# A nanobody against the bacterial protein YhjQ

The target was the putative cysteine-rich protein YhjQ: MSHEKYQSCIEICQACAVVCEHCTSACLNEQDIQALKRCLQLNRDCADMCILAANLMARGSQFAVQICALCADICKACGDECDKHKHMEHCRRCAEACYRCEEECRKMTKAAKAA

The starting binder was a nanobody (VHH): QVQLVESGGGLVQPGGSLRLSCVASGFTVSSYTMNWFRQAPGKEREFVAGVYATRGRIYYADSVKGRFTVSRDDAKNTVYLQMNSLKPEDTGVYYCKREDFTGPDDLWGQGTQVTVSS

The two are predicted to dock like this:
Amino acid sequence: MSHEKYQSCIEICQACAVVCEHCTSACLNEQDIQALKRCLQLNRDCADMCILAANLMARGSQFAVQICALCADICKACGDECDKHKHMEHCRRCAEACYRCEEECRKMTKAAKAA
Amino acid sequence: QVQLVESGGGLVQPGGSLRLSCVASGFTVSSYTMNWFRQAPGKEREFVAGVYATRGRIYYADSVKGRFTVSRDDAKNTVYLQMNSLKPEDTGVYYCKREDFTGPDDLWGQGTQVTVSS
Repeated sequence: MSHEKYQSCIEICQACAVVCEHCTSACLNEQDIQALKRCLQLNRDCADMCILAANLMARGSQFAVQICALCADICKACGDECDKHKHMEHCRRCAEACYRCEEECRKMTKAAKAA
Repeated sequence: QVQLVESGGGLVQPGGSLRLSCVASGFTVSSYTMNWFRQAPGKEREFVAGVYATRGRIYYADSVKGRFTVSRDDAKNTVYLQMNSLKPEDTGVYYCKREDFTGPDDLWGQGTQVTVSS
């Protein structure tokens, strides 16, 4: 199966993982780190899940669709948590990336079921 | 090329209203997070309000919540900031900003002056 079918989702997942890693690093430099604990936890989970999803899609794994469904859920949770801190640019960027990744992963899983 | 042009600023009395426009060229506003910032004389730019690209979710700084409204007209490729119940503290240059989470190329408009004075 050609990875071209998944290319948009792969690219967004890769971009989201990088943004979440950057947000993790940026959050650690904020003065009120205690307020950002859940954001940090979800950023780490989201970054790991997005990279895994991208890799499975790239190699045509039989598990790609299942992983993307979970990735979408994690991206939504991470996006919602980062959105609580949208006054900080790195959290605002992370929220947008996570929401876009959720949207792409859900579109991909929907298309796979219809095929 | 890509650019943002703000308009609609002016002089108003406290309690007045203004509607700012941010017209985009060279890209589609709905594909990006779009923000309004303002800068009072001698101060740093501060976040005012914005809209996420995904699903158009709108958000506000606490200082303007309930008084300002963001909207986006995709047909006109324009983001609006409706400012009601204006206060002298709202005085400043208002900037439109495009944020792109995939790269470092944030784009700023030239700004439009808002002066709230009795």

The site was largely helical. It included the target's acidic Asp80, Asp83, Glu89 and Glu96, its basic Lys86, Arg92, Arg93 and Arg100, and uncharged residues such as Ile12, Ala97 and Tyr99. Numbering runs sequentially along each chain rather than following an antibody scheme.

All structures and binding effects here were computed, not measured, and may be mistaken. Each candidate was made from the current lead, initially the starting nanobody, and compared with it. Mutations always refer to the binder.

## A53E + D100G

The A53E + D100G variant showed far poorer predicted binding. Binder Ala53 in CDR2 and Asp100 in CDR3 had made backbone hydrogen bonds to target Glu96 and Arg93, respectively. The candidate could not be placed reliably, so its contacts were unknown. Glutamate may have been repelled by target Glu96, and glycine may have loosened CDR3.

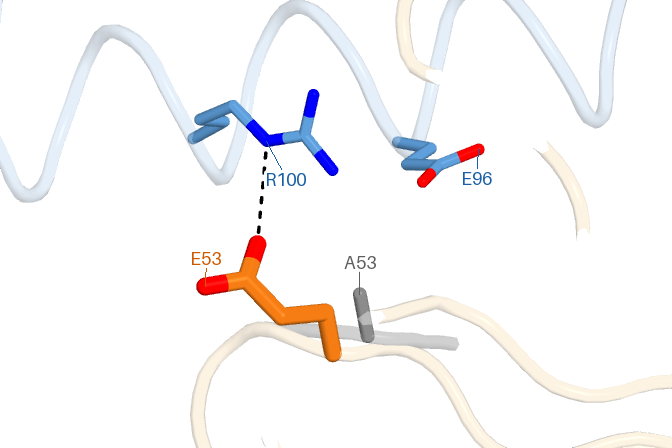
A53E near target Glu96 and Arg100, with the old side chain gray, the new one orange and target residues blue. The close-ups each come from a single predicted structure, whose polar contacts are dashed; some don't hold up in repeat predictions, and the text doesn't count them.

## Y59R + F101L

Swapping in Y59R + F101L was predicted to weaken binding. In CDR2, Tyr59 had rested against target Lys86 and Arg92, an unpromising neighborhood for arginine. In CDR3, Phe101 had covered target Val19, Glu96, Ala97 and Arg100, a surface that leucine might fill less well. No dependable pose emerged to test either idea.

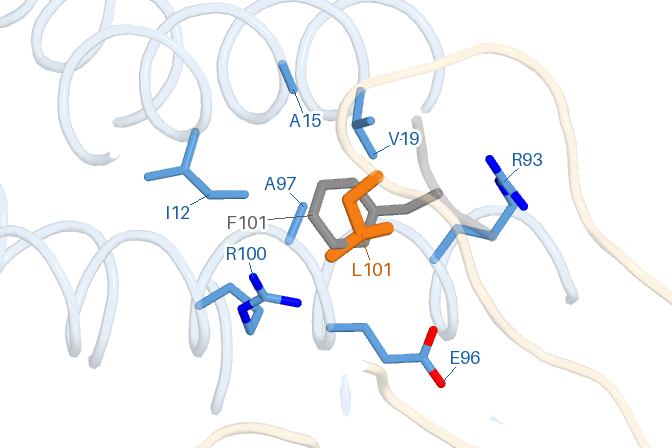
F101L with target Ile12, Val19, Glu96, Ala97 and their neighbors.

## K97Y + T102I

With K97Y + T102I, the target was expected to be held far more weakly. Both positions lay in CDR3. Lys97 had formed a salt bridge with target Glu89, despite lying near positive Arg92, while Thr102 had only grazed target Ala15. Tyrosine could not supply that charge pairing, but the candidate's placement was too uncertain to assign blame.

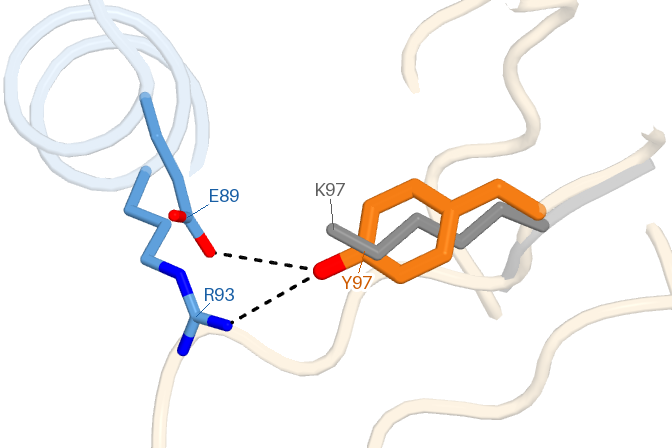
K97Y with target Glu89 and Arg93.

## R57Y + D106W

R57Y + D106W was computed to be unfavorable for binding. Arg57 in CDR2 had bridged to target Asp80 and Asp83 and hydrogen-bonded to Tyr99. Asp106 in CDR3 had paired with target Arg93, though close to acidic Glu89. No trustworthy complex was obtained, plausibly because neutral rings could not replace these complementary charges.

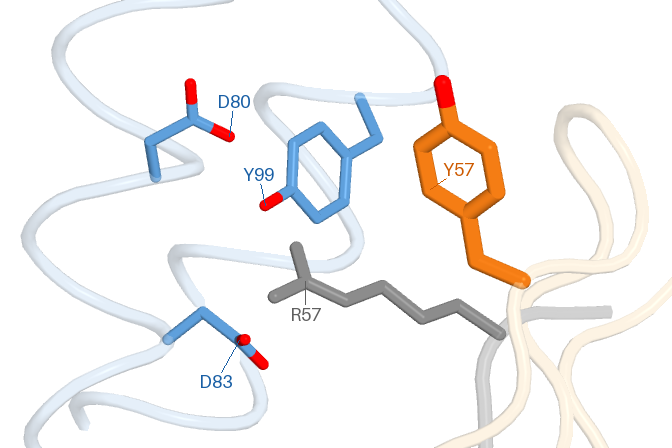
R57Y with target Asp80, Asp83 and Tyr99.

## T33N + G103N

For T33N + G103N, the predicted effect on binding was strongly unfavorable. Thr33 in CDR1 had hydrogen-bonded to target Glu96, and Gly103 in CDR3 had lightly brushed target Arg93. Asparagine can also donate hydrogen bonds, so these contacts did not readily explain the result, and the new arrangement remained unresolved.

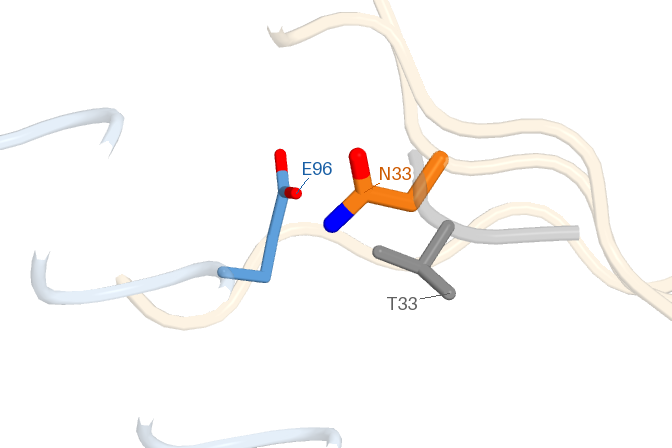
T33N with target Glu96.

## D100V + F101N

D100V + F101N left the nanobody a much weaker binder in the prediction, with no reliable pose. Binder Asp100 had held target Arg93 through a backbone bond, which valine could in principle retain. Replacing Phe101 with a small amide seemed the likelier cost, given the ring's contact with target Val19 and Ala97, but the mutations were not separated.

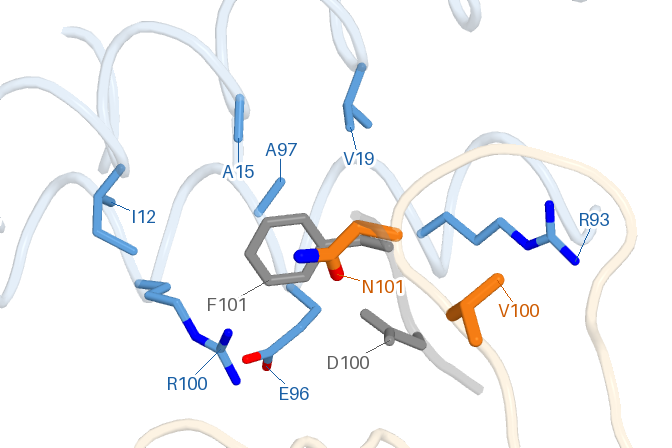
D100V and F101N with target Val19, Arg93, Glu96, Ala97 and their neighbors.

## Y52R + D100T

The Y52R + D100T variant showed better predicted binding and became the current lead. Tyr52 in CDR2 had hydrogen-bonded to target Asp83 and lain against Asp83, Ala95, Glu96 and Tyr99. Arginine formed salt bridges with target Asp83 and Glu96 while still leaning on Tyr99, so its long, positive side chain appeared well suited to this acidic patch. Binder Thr100 kept the backbone bond to target Arg93.

Elsewhere, framework residues Phe37 and Phe47 settled against target Arg92, binder Phe101 reached target Ile12, and binder Ala53 lost its bond to target Glu96. The gain belonged to both mutations jointly.

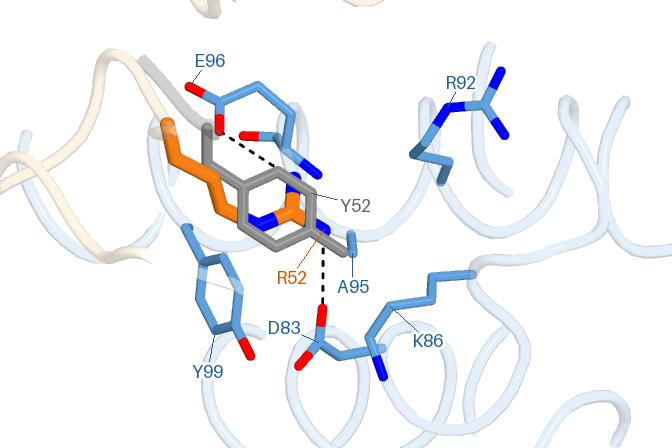
Y52R with target Asp83, Glu96, Tyr99 and their neighbors.

## R52N + E99D

Swapping in R52N + E99D was predicted to weaken binding greatly. Asparagine lacked the charge and reach with which binder Arg52 had engaged target Asp83 and Glu96. In CDR3, aspartate shortened Glu99, which had paired with target Arg92 while lying near Glu89. Either change could have mattered, and no credible binding geometry was found.

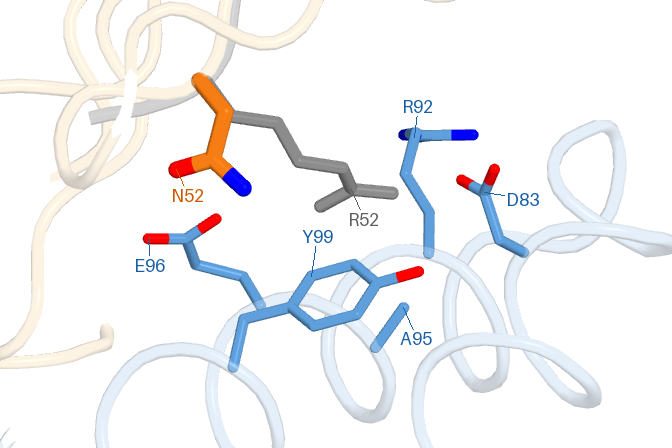
R52N, laid onto the earlier design's pose, with target Asp83, Glu96, Tyr99 and their neighbors.

## F101Y + P104T

With F101Y + P104T, the target was expected to be held more tightly, and this candidate became the current lead. Binder Phe101 had contacted target Ile12, Ala15, Arg93, Glu96, Ala97 and Arg100; tyrosine retained Ile12, Glu96 and Ala97. Position 104 in CDR3 made no lasting contact as either proline or threonine. The contacts therefore did not explain the gain, although removing proline may have let the loop settle differently.

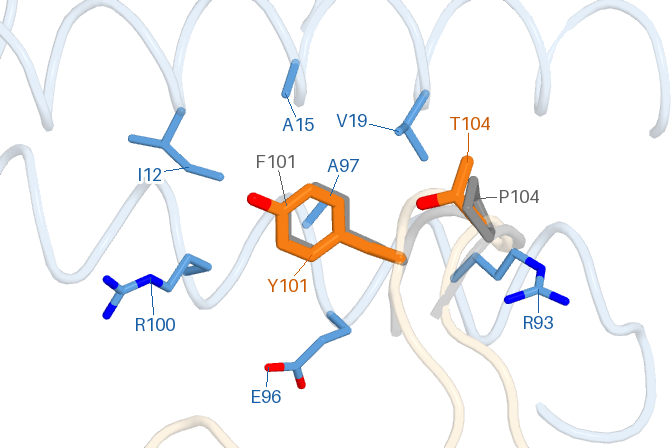
F101Y and P104T with target Ile12, Glu96, Ala97 and their neighbors.

## T33H + R55G

T33H + R55G was computed to be highly unfavorable for binding. Binder Thr33 by now only skimmed target Glu96, whereas histidine lay against target Arg92. Framework Phe37 and Phe47 both lost contact with that arginine, suggesting that the new ring had displaced them. In CDR2, glycine also gave up Arg55's faint contact with target Glu102 and Glu103.

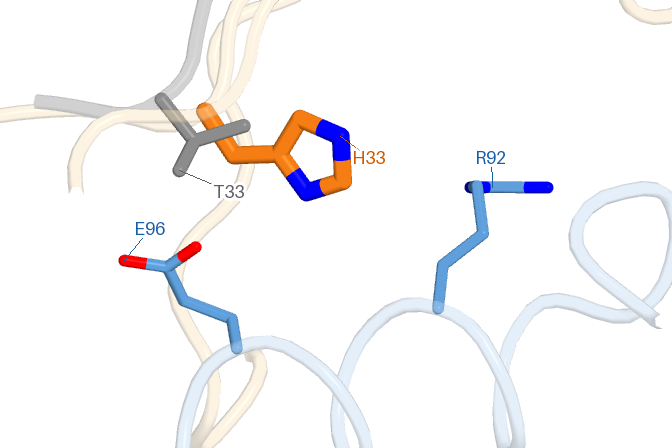
T33H with target Arg92 and Glu96.

## T33R + Y101L

For T33R + Y101L, the predicted effect on binding was strongly unfavorable, and the pose was uncertain. Arginine might have paired with target Glu96, which binder Thr33 had just reached, but it also brought bulk and positive charge toward target Arg92. Leucine simultaneously removed the ring that had covered target Ile12, Glu96 and Ala97.

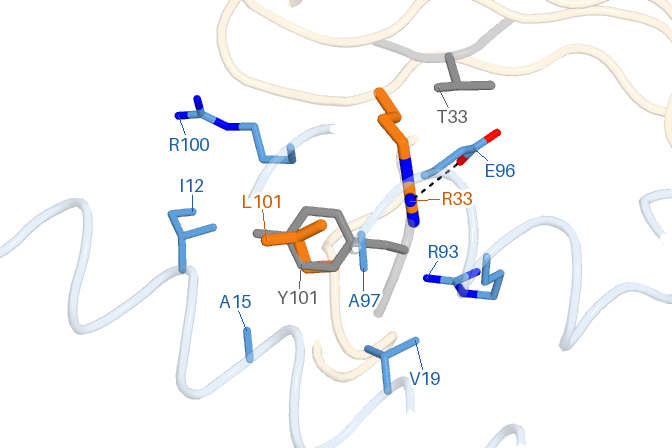
T33R and Y101L with target Ile12, Glu96, Ala97 and their neighbors.

## E99D + T100A

E99D + T100A left the nanobody a much weaker binder in the prediction. Binder Glu99 had bridged to target Arg92; the shorter aspartate paired with Arg93 instead and sat near like-charged Glu89. Binder Ala100 preserved the backbone bond to target Arg93.

Binder Lys97 gained a salt bridge to target Glu89, and binder Tyr101 added contact with target Ala15 and Arg100, yet these did not compensate. Reaching Arg92 may have mattered more, though a cost from alanine could not be excluded.

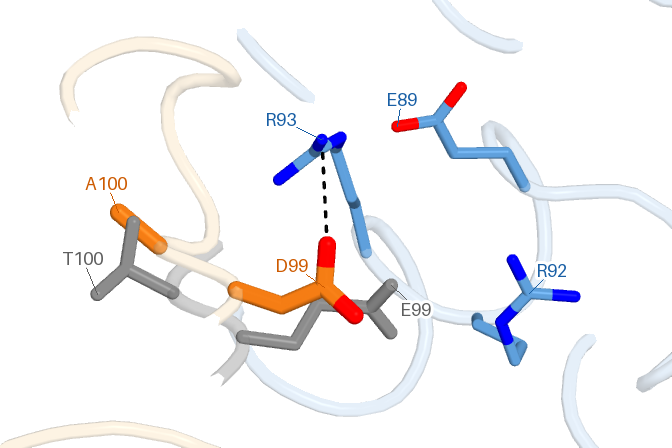
E99D and T100A with target Glu89, Arg92 and Arg93.

## R52G + T54S

The R52G + T54S variant showed far poorer predicted binding and could not be positioned with confidence. Glycine removed the side chain that had bridged target Asp83 and Glu96 and bonded to the backbone of Arg92. In CDR2, Thr54 had hydrogen-bonded to target Glu96 through both backbone and side chain and nestled against Tyr99 and Glu103. Serine kept the hydroxyl, making the lost arginine the more plausible cause.

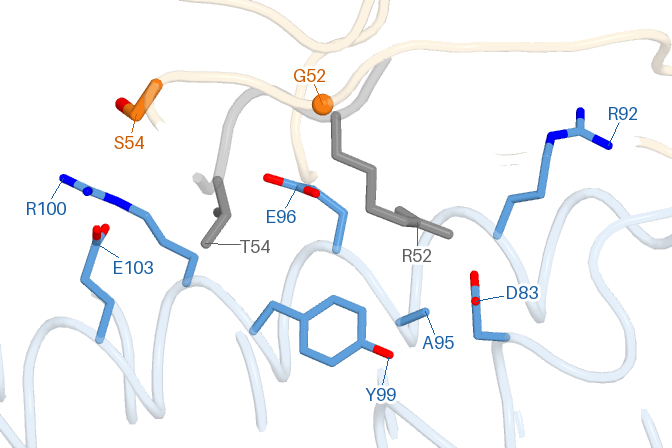
R52G and T54S, laid onto the earlier design's pose, with target Asp83, Glu96, Tyr99 and their neighbors.

## N35D + Y101S

Swapping in N35D + Y101S was predicted to weaken binding greatly. Asn35 in CDR1 had made only marginal contact with target Arg92, which aspartate might have attracted. Serine, however, was probably too small to replace Tyr101 against target Ile12, Glu96 and Ala97. Without a dependable pose, neither effect could be checked.

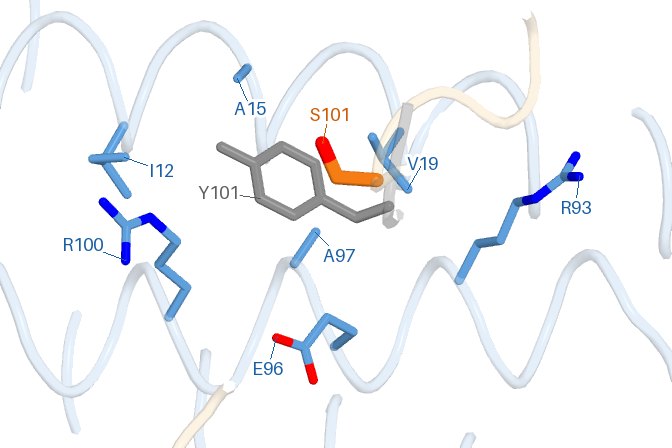
Y101S with target Ile12, Glu96, Ala97 and their neighbors.

## E99G + Y101L

With E99G + Y101L, the target was expected to be held far more weakly. Glycine abandoned the salt bridge to target Arg92, and leucine kept contact with target Glu96 and Ala97 but no longer reached Ile12.

CDR2 shifted too: Arg52 lost its bond to the backbone of target Arg92, and Thr54 its backbone bond to target Glu96. New contacts from binder Thr33 to target Glu96 and binder Lys97 to target Glu89 did not offset the losses.

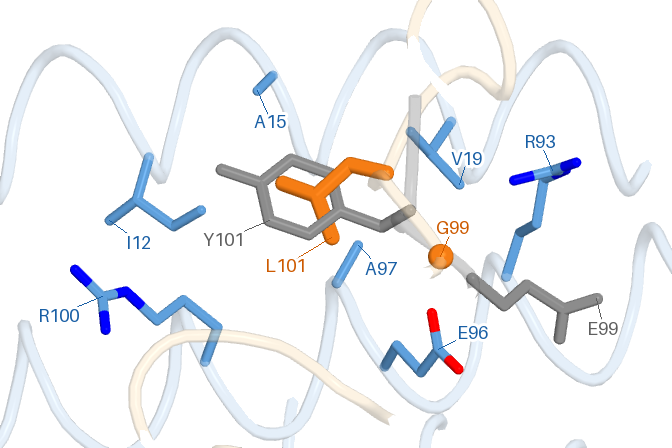
E99G and Y101L with target Ile12, Arg93, Glu96, Ala97 and their neighbors.

## R57V + E99D

R57V + E99D was computed to be highly unfavorable for binding. Short, nonpolar valine kept none of binder Arg57's contacts with target Asp80, Asp83 and Tyr99, and binder Asp99 again traded target Arg92 for Arg93. The backbone bonds involving binder Arg52 and Thr54 also disappeared. Binder Thr33 bonded to target Glu96 and binder Lys97 paired with target Glu89, apparently poor substitutes.

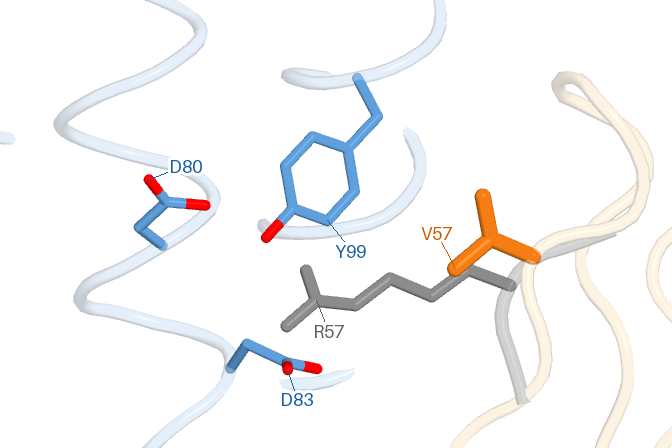
R57V with target Asp80, Asp83 and Tyr99.

## Y101I + D106R

For Y101I + D106R, the predicted effect on binding was strongly unfavorable. Isoleucine retained target Ile12 and Ala97 but exchanged Glu96 for Arg100. Reversing the charge at binder position 106 removed the salt bridge to target Arg93 without creating one to Glu89.

Binder Thr33 gained a hydrogen bond to target Glu96, while binder Thr54 lost its own and binder Arg52 released the backbone of target Arg92. The CDR3 mutations thus seemed to disturb CDR2 as well.

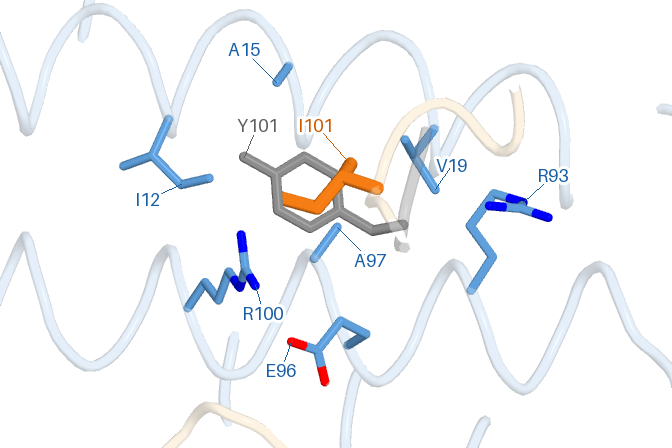
Y101I with target Ile12, Glu96, Ala97, Arg100 and their neighbors.

## R55S + G103R

R55S + G103R left the nanobody a weaker binder in the prediction. Serine lost binder Arg55's slight contact with target Glu102 and Glu103. Where binder Gly103 had merely brushed target Arg93, arginine bridged to Glu89 but pressed against like-charged Arg93.

Binder Ser31, Thr33 and Tyr101 gained contacts with target Arg100, Glu96 and Ala15, respectively, while binder Thr54 lost its hydrogen bonds to target Glu96. That loss and the charge repulsion may have outweighed the additions.

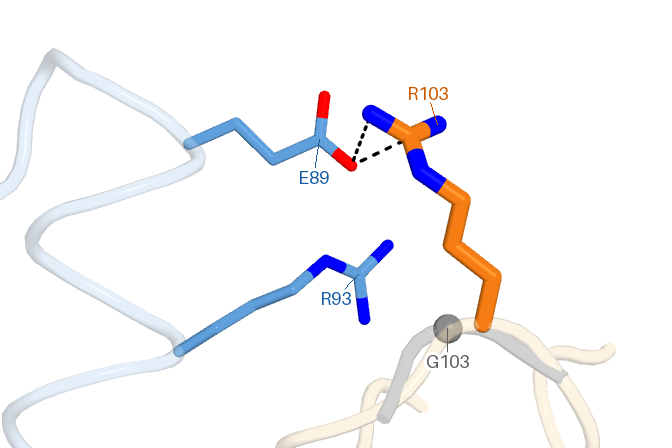
G103R with target Glu89 and Arg93.

## The final design

The best design overall carried Y52R + D100T + F101Y + P104T. Its predicted binding was far better than the starting nanobody's, and its interface was modelled with confidence.

Final sequence: QVQLVESGGGLVQPGGSLRLSCVASGFTVSSYTMNWFRQAPGKEREFVAGVRATRGRIYYADSVKGRFTVSRDDAKNTVYLQMNSLKPEDTGVYYCKRETYTGTDDLWGQGTQVTVSS

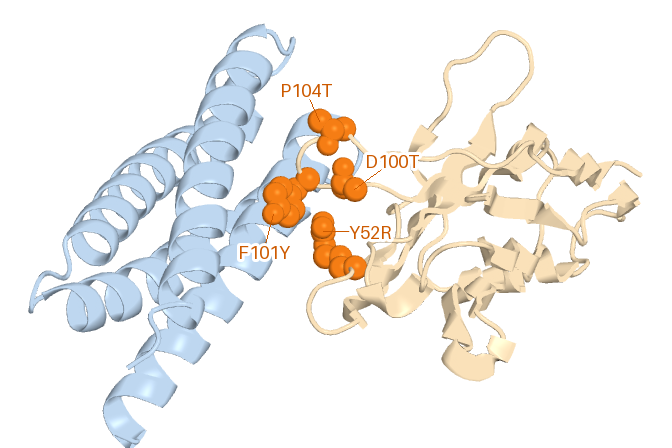
The whole final complex, with the target pale blue, the binder pale orange and side chains that differ from the start as orange spheres.

## What this target wanted

The predictions favored long, positive side chains in CDR2: Arg52 against target Asp83 and Glu96, and Arg57 against target Asp80 and Asp83. Binder Thr54 added hydrogen bonds to target Glu96, and all three touched target Tyr99.

The target's basic patch was best met by binder Glu99 reaching Arg92 and binder Asp106 pairing with Arg93, which binder position 100 also held through a backbone bond. The binder's aromatic Phe37, Phe47 and Tyr59 covered the target's Lys86 and Arg92 region. Binder position 101 favored an aromatic ring, tyrosine in the best design, over target Ile12, Glu96 and Ala97.

Because mutations came in pairs, each preference remained an inference. On the binder, the predictions argued against removing either key arginine, shortening Glu99, losing the ring at 101, enlarging Thr33 or placing positive charge beside target Arg93. Extra peripheral contacts did not rescue candidates that gave up these features.